Minibinder variants against a DUF1617 domain-containing protein

The target is a DUF1617 domain-containing protein from Actinomycetota. Its binding site spans several helices, a short strand and neighbouring loops.

Target sequence: MKILLPNDQLAAVTELLAGMSLKPAASRARTKLLHLVREASTRFGVDEYELISQYATLDDAGKPIIDTDGTFNLATPEKAQEFLAARSELFESVVEVSGPTYGRHLTDIKTLLDGYDGELSGEAAEAFDVLYDAVADALAKETDDE

Starting minibinder, 72 residues: KKAFKLLHYPEPGDPNGVATFRRAARRIVDENPVILGTDESFQPDDDGRVVFDLMVVVETEADVRAVRASAS

Structure prediction before any mutation:
């Protein structure tokens, strides 16, 4: 299974998937996808920490100096806007949500989304559209690769 | 210069949680001209709860304290 999601949608997709009330077969497909989205969220957190490490003042071990309230010094003050832009670019980046699953998993997710009858508004509605398009695009790629 | 995050946990299941946070972030920026720049994101915490963070850059430690007080 491989789908492409923006980093800044991982939270909303996680909340959407976790909140779906589904029959057992659909629930298994959803829960297996949810685990992959959570793995991508962990990598996103590591990537942000590494980005902060590139701009923050470092200790003798090469780790960013972050005080107890979470504040840190920018080692190169002139690069403050560069840091903020790099962080924004990281958050907007499209990343791979992937891992070993069963052969029909992507098809089962598409079927689940096509049949979803829950009410959607606000950020959940946007997350649904993002997820739906990512799944549809991934199915199209599987067809081309066959 | 100094950087820090302001964190916000919206009410679980609030369909307007991101919009509420973005209004709060705008208020903080408007009320604190010492803010040199921001970057906002919306991500899950370790428990799968939605967390909103606002990365803030200011000049001094006194500015950090002023912005944190304004946001509380």
């Amino acid at each position: 299974m491989k789908i492409l999601l923006p980093n800044d949608q991982l939270a909303a997709v996680t909340e959407l998937l976790a909140g779906m009330s589904l029959k057992p077969a659909a629930s298994r497909a959803r829960t297996k996808l949810l685990h992959l989205v959570r793995e991508a969220s962990t990598r996103f957190g590591v990537d942000e920490y590494e980005l902060i490490s590139q701009y923050a003042t470092l200790d003798d071990a090469g780790k960013p100096i972050i005080d107890t309230d979470g504040t840190f010094n920018l080692a190169t003050p002139e690069k403050a806007q560069e840091f903020l832009a790099a962080r924004s670019e990281l958050f907007e980046s499209v990343v791979e949500v992937s891992g070993p699953t069963y052969g029909r998993h992507l098809t089962d997710i598409k079927t689940l989304l096509d049949g979803y009858d829950g009410e959607l508004s606000g950020e959940a509605a946007e997350a649904f559209d993002v997820l739906y398009d990512a799944v549809a695009d991934a199915l199209a790629k599987e067809t081309d690769d066959e | 210069k100094k950087a820090f995050k302001l964190l916000h946990y919206p009410e679980p299941g609030d369909p307007n949680g991101v919009a509420t946070f973005r209004r709060a972030a705008r208020r903080i920026v408007d009320e604190n001209p010492v803010i040199l720049g921001t970057d906002e994101s919306f991500q899950p915490d370790d428990d799968g709860r939605v967390v909103f963070d606002l990365m803030v850059v200011v000049e001094t430690e006194a500015d950090v304290r002023a912005v944190r007080a304004s946001a509380s």

All structures here are computed and every binding outcome is a prediction drawn from them, with nothing measured. Each round makes one mutation in the binder and compares the variant with the incumbent, the best design so far.

1. Predicted binding by the p.Lys1His variant resembles that of the incumbent, which stays. Lys1 opens the binder's first strand, pairing backbone to backbone with target Leu74 and resting against target Pro77. Histidine keeps these contacts but drops a hydrogen bond to the Pro77 backbone, while binder Lys2 gains packing with target Asn73. The lost bond appears dispensable.

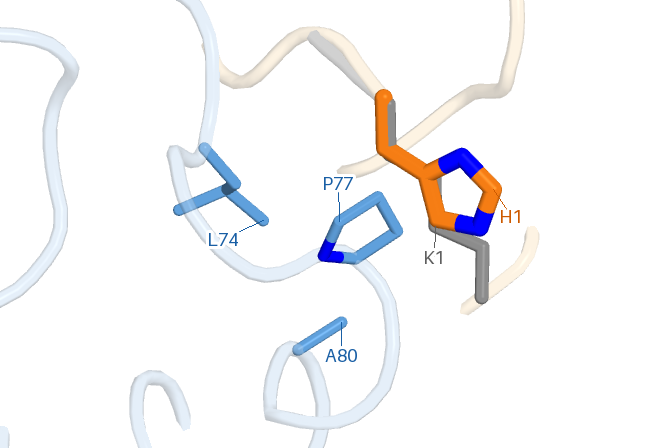
Close-up of p.Lys1His, with the old side chain gray, the new one orange, and target Leu74, Pro77 and Ala80 blue. The close-ups each come from a single predicted structure, whose polar contacts are dashed; the text goes by what most predictions agree on, which may be fewer bonds.

2. Modelled affinity after p.Ala3Ser stands far below that of the incumbent. Ala3, in the first strand, hydrogen-bonds through its backbone to target Phe72 and lies against that residue. The serine variant cannot be placed reliably on the target. A hydroxyl may be costly to bury in such nonpolar surroundings.

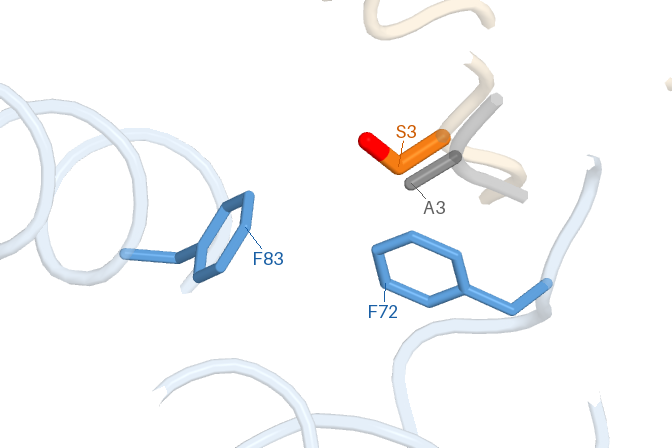
Close-up of p.Ala3Ser with target Phe72 and Phe83.

3. Grafting p.Asp53Glu onto the incumbent leaves its predicted grip about the same, and the mutation is not kept. Either acid at this third-strand position forms a salt bridge with target Arg87 while sitting near the like charge of target Glu48. Binder Asp39 loses its backbone hydrogen bond to Arg87, but with the charge preserved, the extra length seems tolerable.

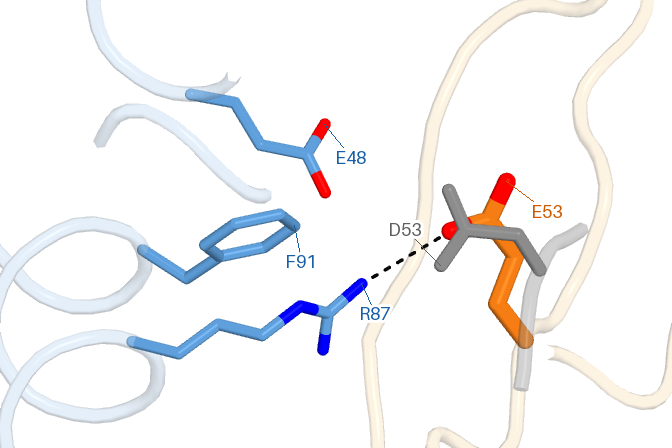
Close-up of p.Asp53Glu with target Glu48, Arg87 and Phe91.

4. The modelled interaction made by the p.Pro44Asp variant keeps roughly the strength of the incumbent, which remains in place. Binder Pro44, in the second strand, only grazes target Ala11 and Ser41. Aspartate makes fuller contact with Ala11, but a charged group probably gains little from meeting a methyl group.

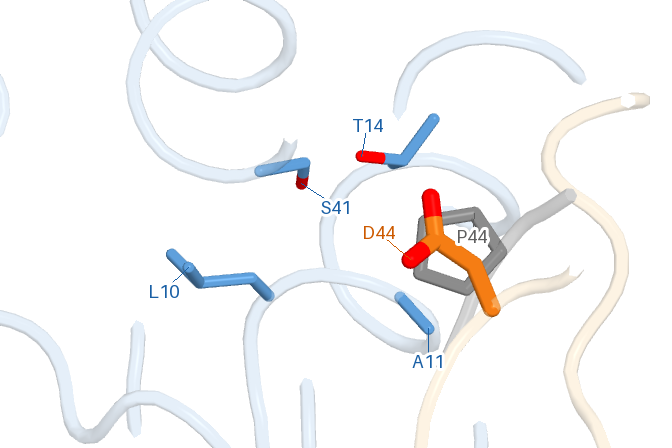
Close-up of p.Pro44Asp with target Leu10, Ala11, Thr14 and Ser41.

5. For p.Phe4Leu, the predicted effect on binding is strongly unfavorable. Phe4, in the first strand, leans on target Thr71, and the leucine variant yields no dependable complex. Since leucine is also hydrophobic, the ring's size or flat shape may be what matters, either at the interface or within the binder's own fold.

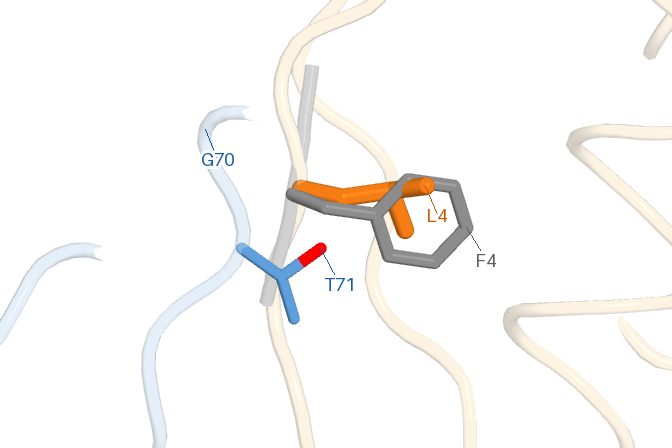
Close-up of p.Phe4Leu with target Gly70 and Thr71.

6. The expectation is that p.Lys5Tyr greatly weakens binding relative to the incumbent. First-strand Lys5 forms a salt bridge with target Glu48, although it also lies near the positive target Arg87. With tyrosine, the binder's placement becomes uncertain. Loss of the charge pair is a likely cause, and the bulky ring may add to it.

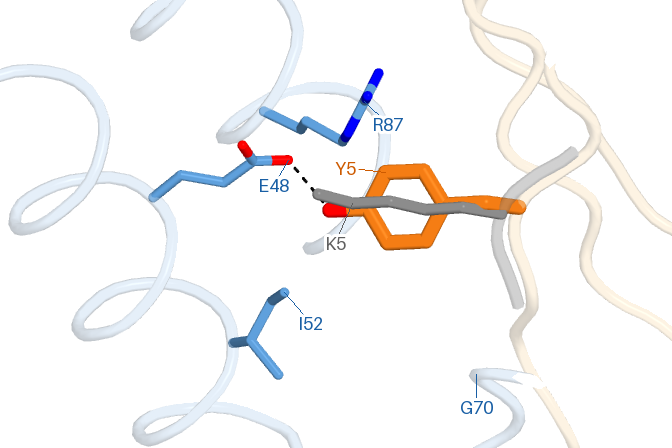
Close-up of p.Lys5Tyr with target Glu48, Ile52, Gly70 and Arg87.

7. Predicted binding by the p.Asp39Tyr variant trails far behind that of the incumbent. Asp39, in the second strand, sits against target Arg87 and Ser88, holding the arginine by a salt bridge and a backbone hydrogen bond. No trustworthy arrangement emerges for tyrosine, which cannot supply the charge and may be too large for the space.

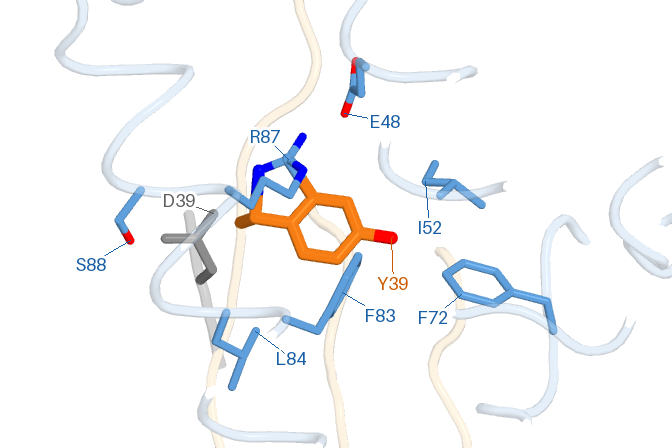
Close-up of p.Asp39Tyr with target residues including Leu84, Arg87 and Ser88.

8. Computed affinity after p.Thr38Asp falls far below that of the incumbent. Second-strand Thr38 only brushes target Leu84, and the variant has no reliable bound model, so the contacts do not explain the drop. One possibility is that another acid is unwelcome beside binder Asp39 and Glu40, or near target Glu89 and Glu92.

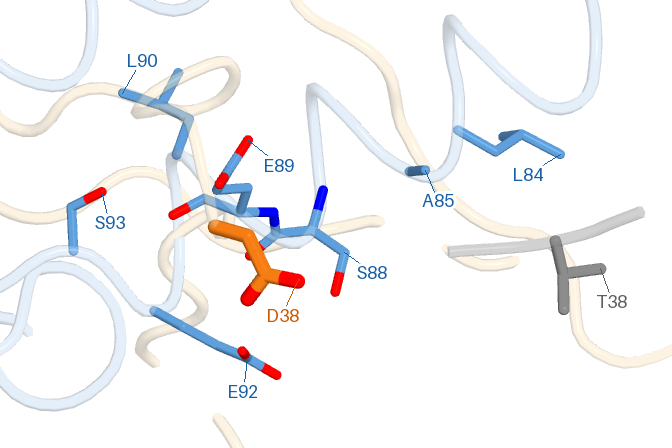
Close-up of p.Thr38Asp laid onto the earlier design's pose, with target residues including Leu84, Ser88, Glu89 and Glu92.

9. Grafting p.Ala3Tyr onto the incumbent is predicted to loosen its grip severely. Alanine fits against target Phe72 just where the binder and target strands pair, whereas the tyrosine variant finds no clear seat. A large ring plausibly holds the backbones too far apart to hydrogen-bond.

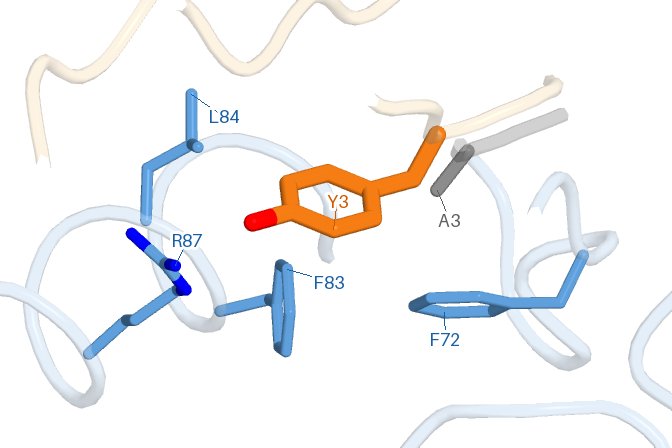
Close-up of p.Ala3Tyr with target Phe72, Phe83, Leu84 and Arg87.

10. The modelled interaction made by the p.Met55Asp variant loses a great deal of strength against the incumbent. Met55 reaches from the third strand into a patch formed by target Phe72, Phe83, Leu84 and Arg87. The aspartate variant cannot be positioned with confidence, probably because a short, charged side chain leaves this largely hydrophobic patch unfilled and resists being stripped of water.

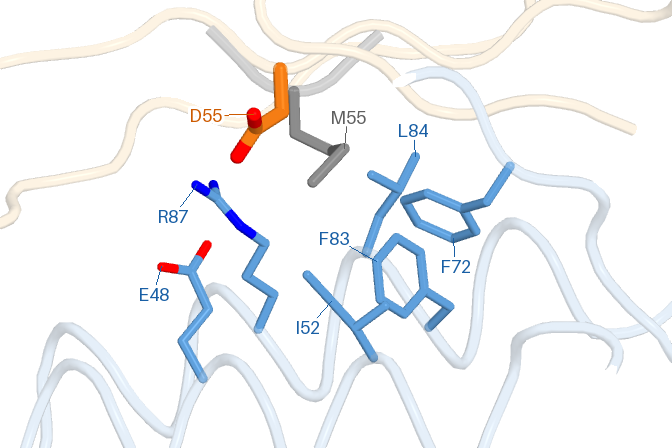
Close-up of p.Met55Asp laid onto the earlier design's pose, with target residues including Phe72, Phe83, Leu84 and Arg87.

11. For p.Thr38Lys, the predicted effect on binding is neutral, and the incumbent stays. Lysine, like threonine, scarcely reaches target Leu84, while elsewhere binder Pro44 gains contact with target Phe44. Set beside round 8, this suggests that position 38 does not need threonine but is sensitive to aspartate's charge or shape.

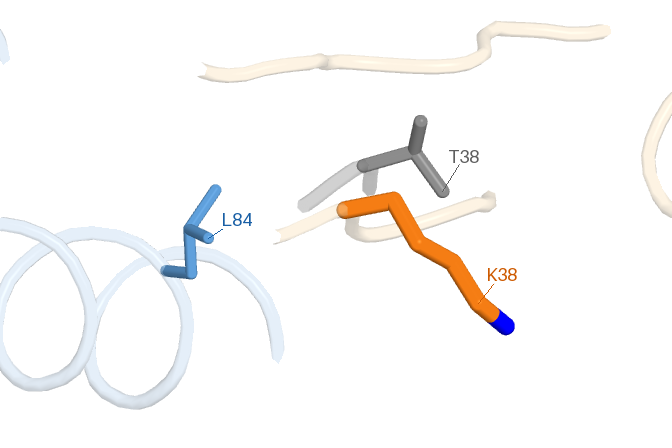
Close-up of p.Thr38Lys with target Leu84.

12. The expectation is that p.Pro44Leu strengthens binding, and this variant becomes the incumbent. Where proline only skims target Ala11 and Ser41, leucine settles against both and against target Thr14. A larger nonpolar side chain appears to fill unused space on this helical surface, without the cost of burying a charge that aspartate would bring.

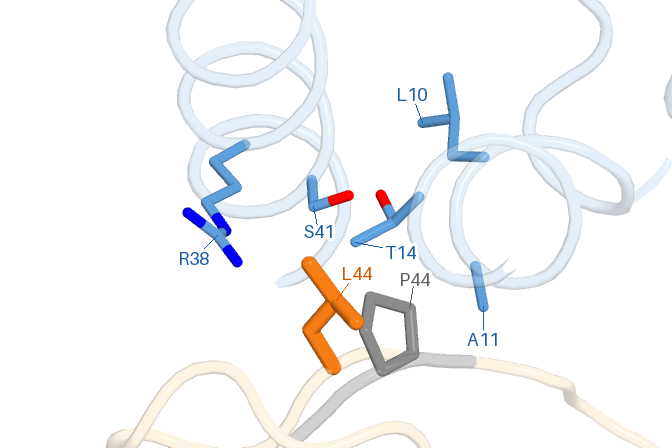
Close-up of p.Pro44Leu with target Leu10, Ala11, Thr14, Arg38 and Ser41.

13. Predicted binding by the p.Gly37Tyr variant trails that of the incumbent. Second-strand Gly37 hardly meets target Gln81 and Leu84, whereas tyrosine lies against both and against target Ala80. However, hydrogen bonds from binder Lys1, Leu36 and Asp39 to target Pro77, Gln81 and Arg87, respectively, disappear. The ring may shift the binder at a cost that neither its packing nor a new bond from binder Gly13 to target Glu15 repays.

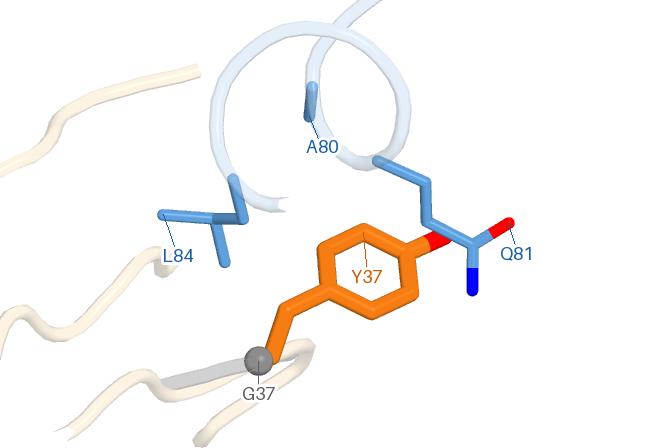
Close-up of p.Gly37Tyr with target Ala80, Gln81 and Leu84.

14. Modelled affinity after p.Ala3Phe stands far below that of the incumbent. Alanine's close fit with target Phe72 gives way to an uncertain complex. Phenylalanine lacks tyrosine's hydroxyl yet also fares badly, which points to bulk as the trouble with both rings. Taken with serine, this suggests the position needs to be both small and nonpolar.

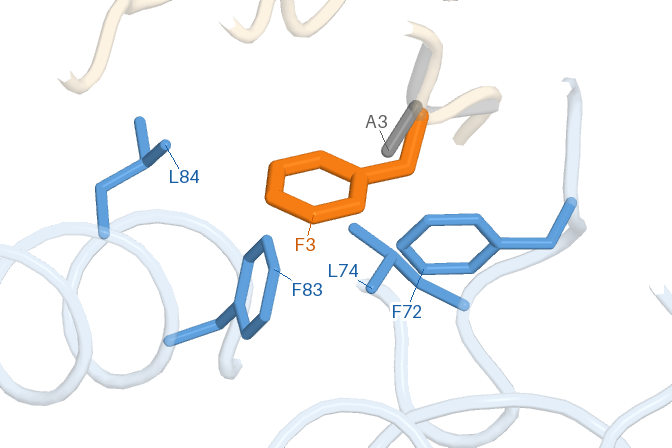
Close-up of p.Ala3Phe laid onto the earlier design's pose, with target Phe72, Leu74, Phe83 and Leu84.

15. Grafting p.Val57Tyr onto the incumbent sharply loosens its predicted grip. Val57, on the same face of the third strand as Met55, nestles against target Leu74 and Leu84 in the starting design. The tyrosine variant gives no convincing bound structure. A space suited to compact valine probably cannot take a long ring with a polar tip.

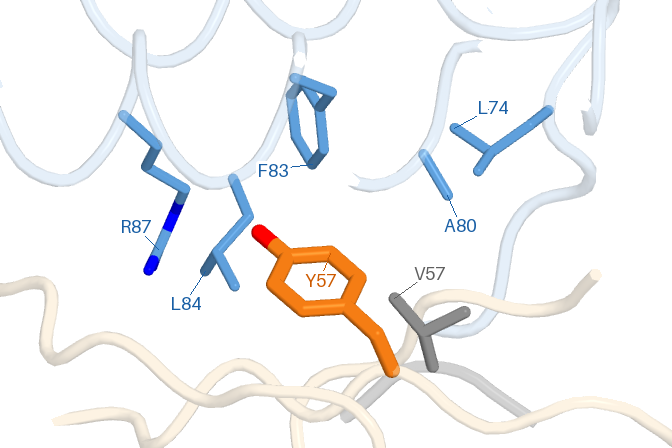
Close-up of p.Val57Tyr with target Leu74, Ala80, Phe83, Leu84 and Arg87.

16. The modelled interaction made by the p.Lys1Met variant gains strength over the incumbent, and the mutation is carried forward with Leu44. Methionine keeps the backbone pairing with target Leu74 and trades the hydrogen bond to Pro77 for broader packing across target Leu74, Thr76, Pro77 and Ala80. A flexible, uncharged chain likely suits this mostly nonpolar patch. Elsewhere, binder Lys2 and Ala3 gain packing with target Asn73 and Leu74, and binder Pro15 gains a backbone hydrogen bond with target Glu123. Binder Gln43 loses its bond to target Glu48, and Val57 its contact with Leu74.

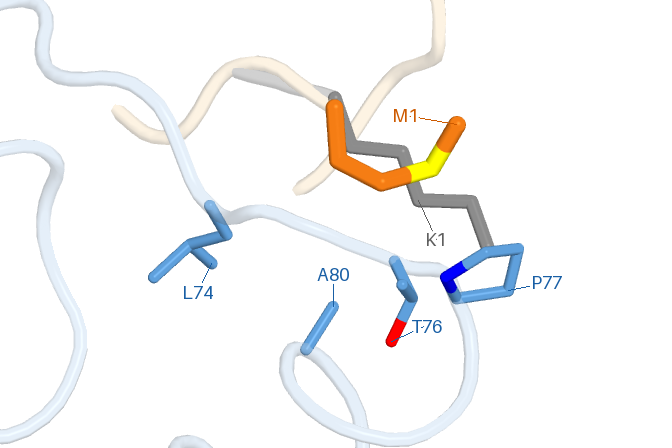
Close-up of p.Lys1Met with target Leu74, Thr76, Pro77 and Ala80.

17. For p.Gly37Ser, the predicted effect on binding is unfavorable, so glycine stays. Serine retains only a glancing contact with target Leu84. Binder Phe42 and Gln43 gain contacts with target Glu123 and Glu48, but binder Pro15, Gly17 and Val18 lose their backbone hydrogen bonds to Glu123. With small and large replacements both doing worse, position 37 may depend on glycine's backbone freedom.

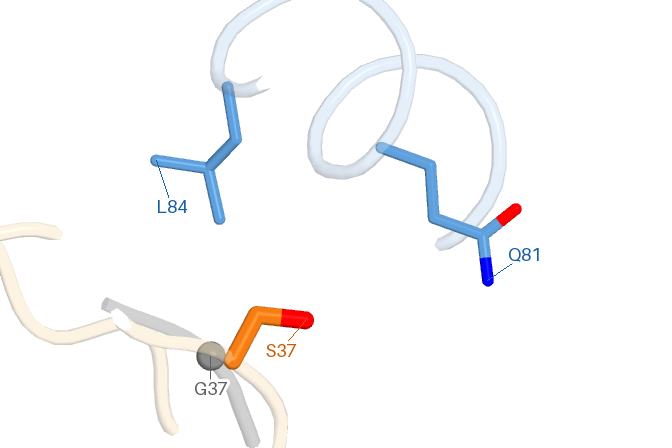
Close-up of p.Gly37Ser with target Gln81 and Leu84.

18. The expectation is that p.Phe42Asn strengthens binding, and it joins Met1 and Leu44 in the incumbent. This second-strand residue rests against target Phe91 both before and after, while binder Ser41 loses a hydrogen bond to target Arg87. The contacts do not account for the gain.

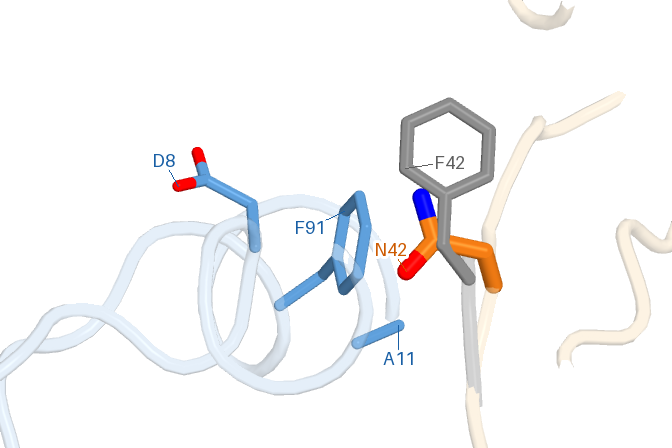
Close-up of p.Phe42Asn with target Asp8, Ala11 and Phe91.

19. Predicted binding by the p.Met1Thr variant trails that of the incumbent, so methionine stays. Threonine preserves the backbone pairing and the packing with target Leu74 and Thr76, but no longer reaches Pro77 or Ala80. It seems too short to cover the patch. Further away, binder Gly13 gains a hydrogen bond to target Glu15, while binder Gly17, Asp39 and Asn42 lose contacts with target Glu123, Leu84 and Phe91, respectively.

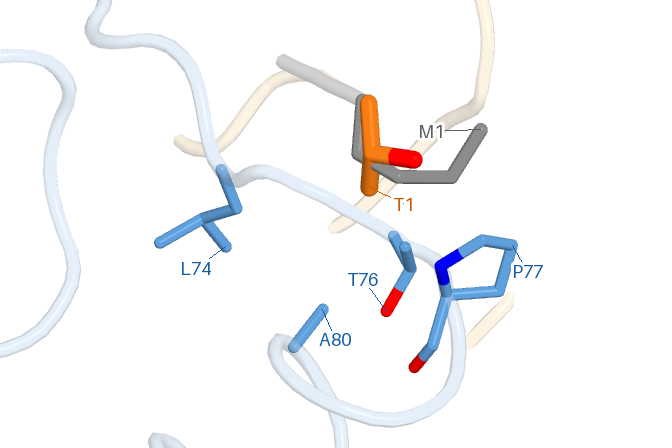
Close-up of p.Met1Thr with target Leu74, Thr76, Pro77 and Ala80.

The best design overall is p.Lys1Met + p.Phe42Asn + p.Pro44Leu. It is predicted to bind far better than the starting design, and its interface is modelled with confidence.

Final sequence: MKAFKLLHYPEPGDPNGVATFRRAARRIVDENPVILGTDESNQLDDDGRVVFDLMVVVETEADVRAVRASAS

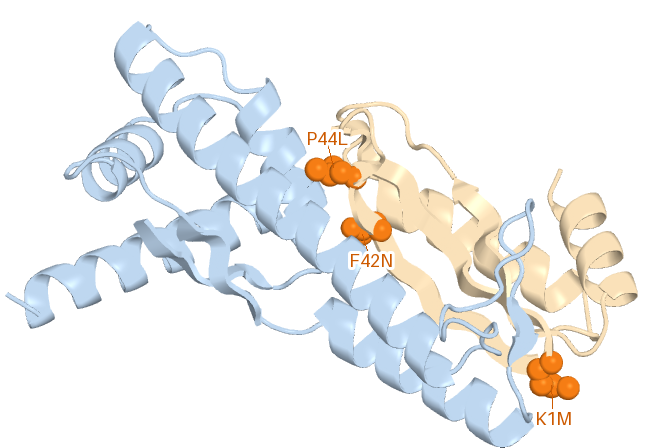
The whole final complex, with the target pale blue, the binder pale orange, and the side chains that differ from the start as orange spheres.

Against this target, the predictions favor a binder strand that pairs with the backbone of target Phe72 and Leu74. Along that strand they prefer a long, nonpolar methionine at position 1, a small alanine at 3 and phenylalanine at 4. Binder Met55 and Val57 cover the adjoining hydrophobic surface around target Leu84, and Leu44 extends the nonpolar packing to target Ala11 and Thr14.

The favored charge pattern sets binder Lys5 against target Glu48, and binder Asp39 and either acid at 53 against target Arg87. Glycine is preferred at 37, and asparagine over phenylalanine at 42, the latter for unclear reasons. The final model also links binder Arg68 to target Asp69, and the backbone of binder Pro15, Gly17 and Val18 to target Glu123, though no round varies these residues.

The predictions argue against aromatic rings at binder positions 3, 5, 37, 39 and 57, serine at 3 or 37, aspartate at 38 or 55, leucine at 4, and shortening methionine to threonine at 1. Added packing appears to help where it fills open surface and leaves the strand pairing and salt bridges intact.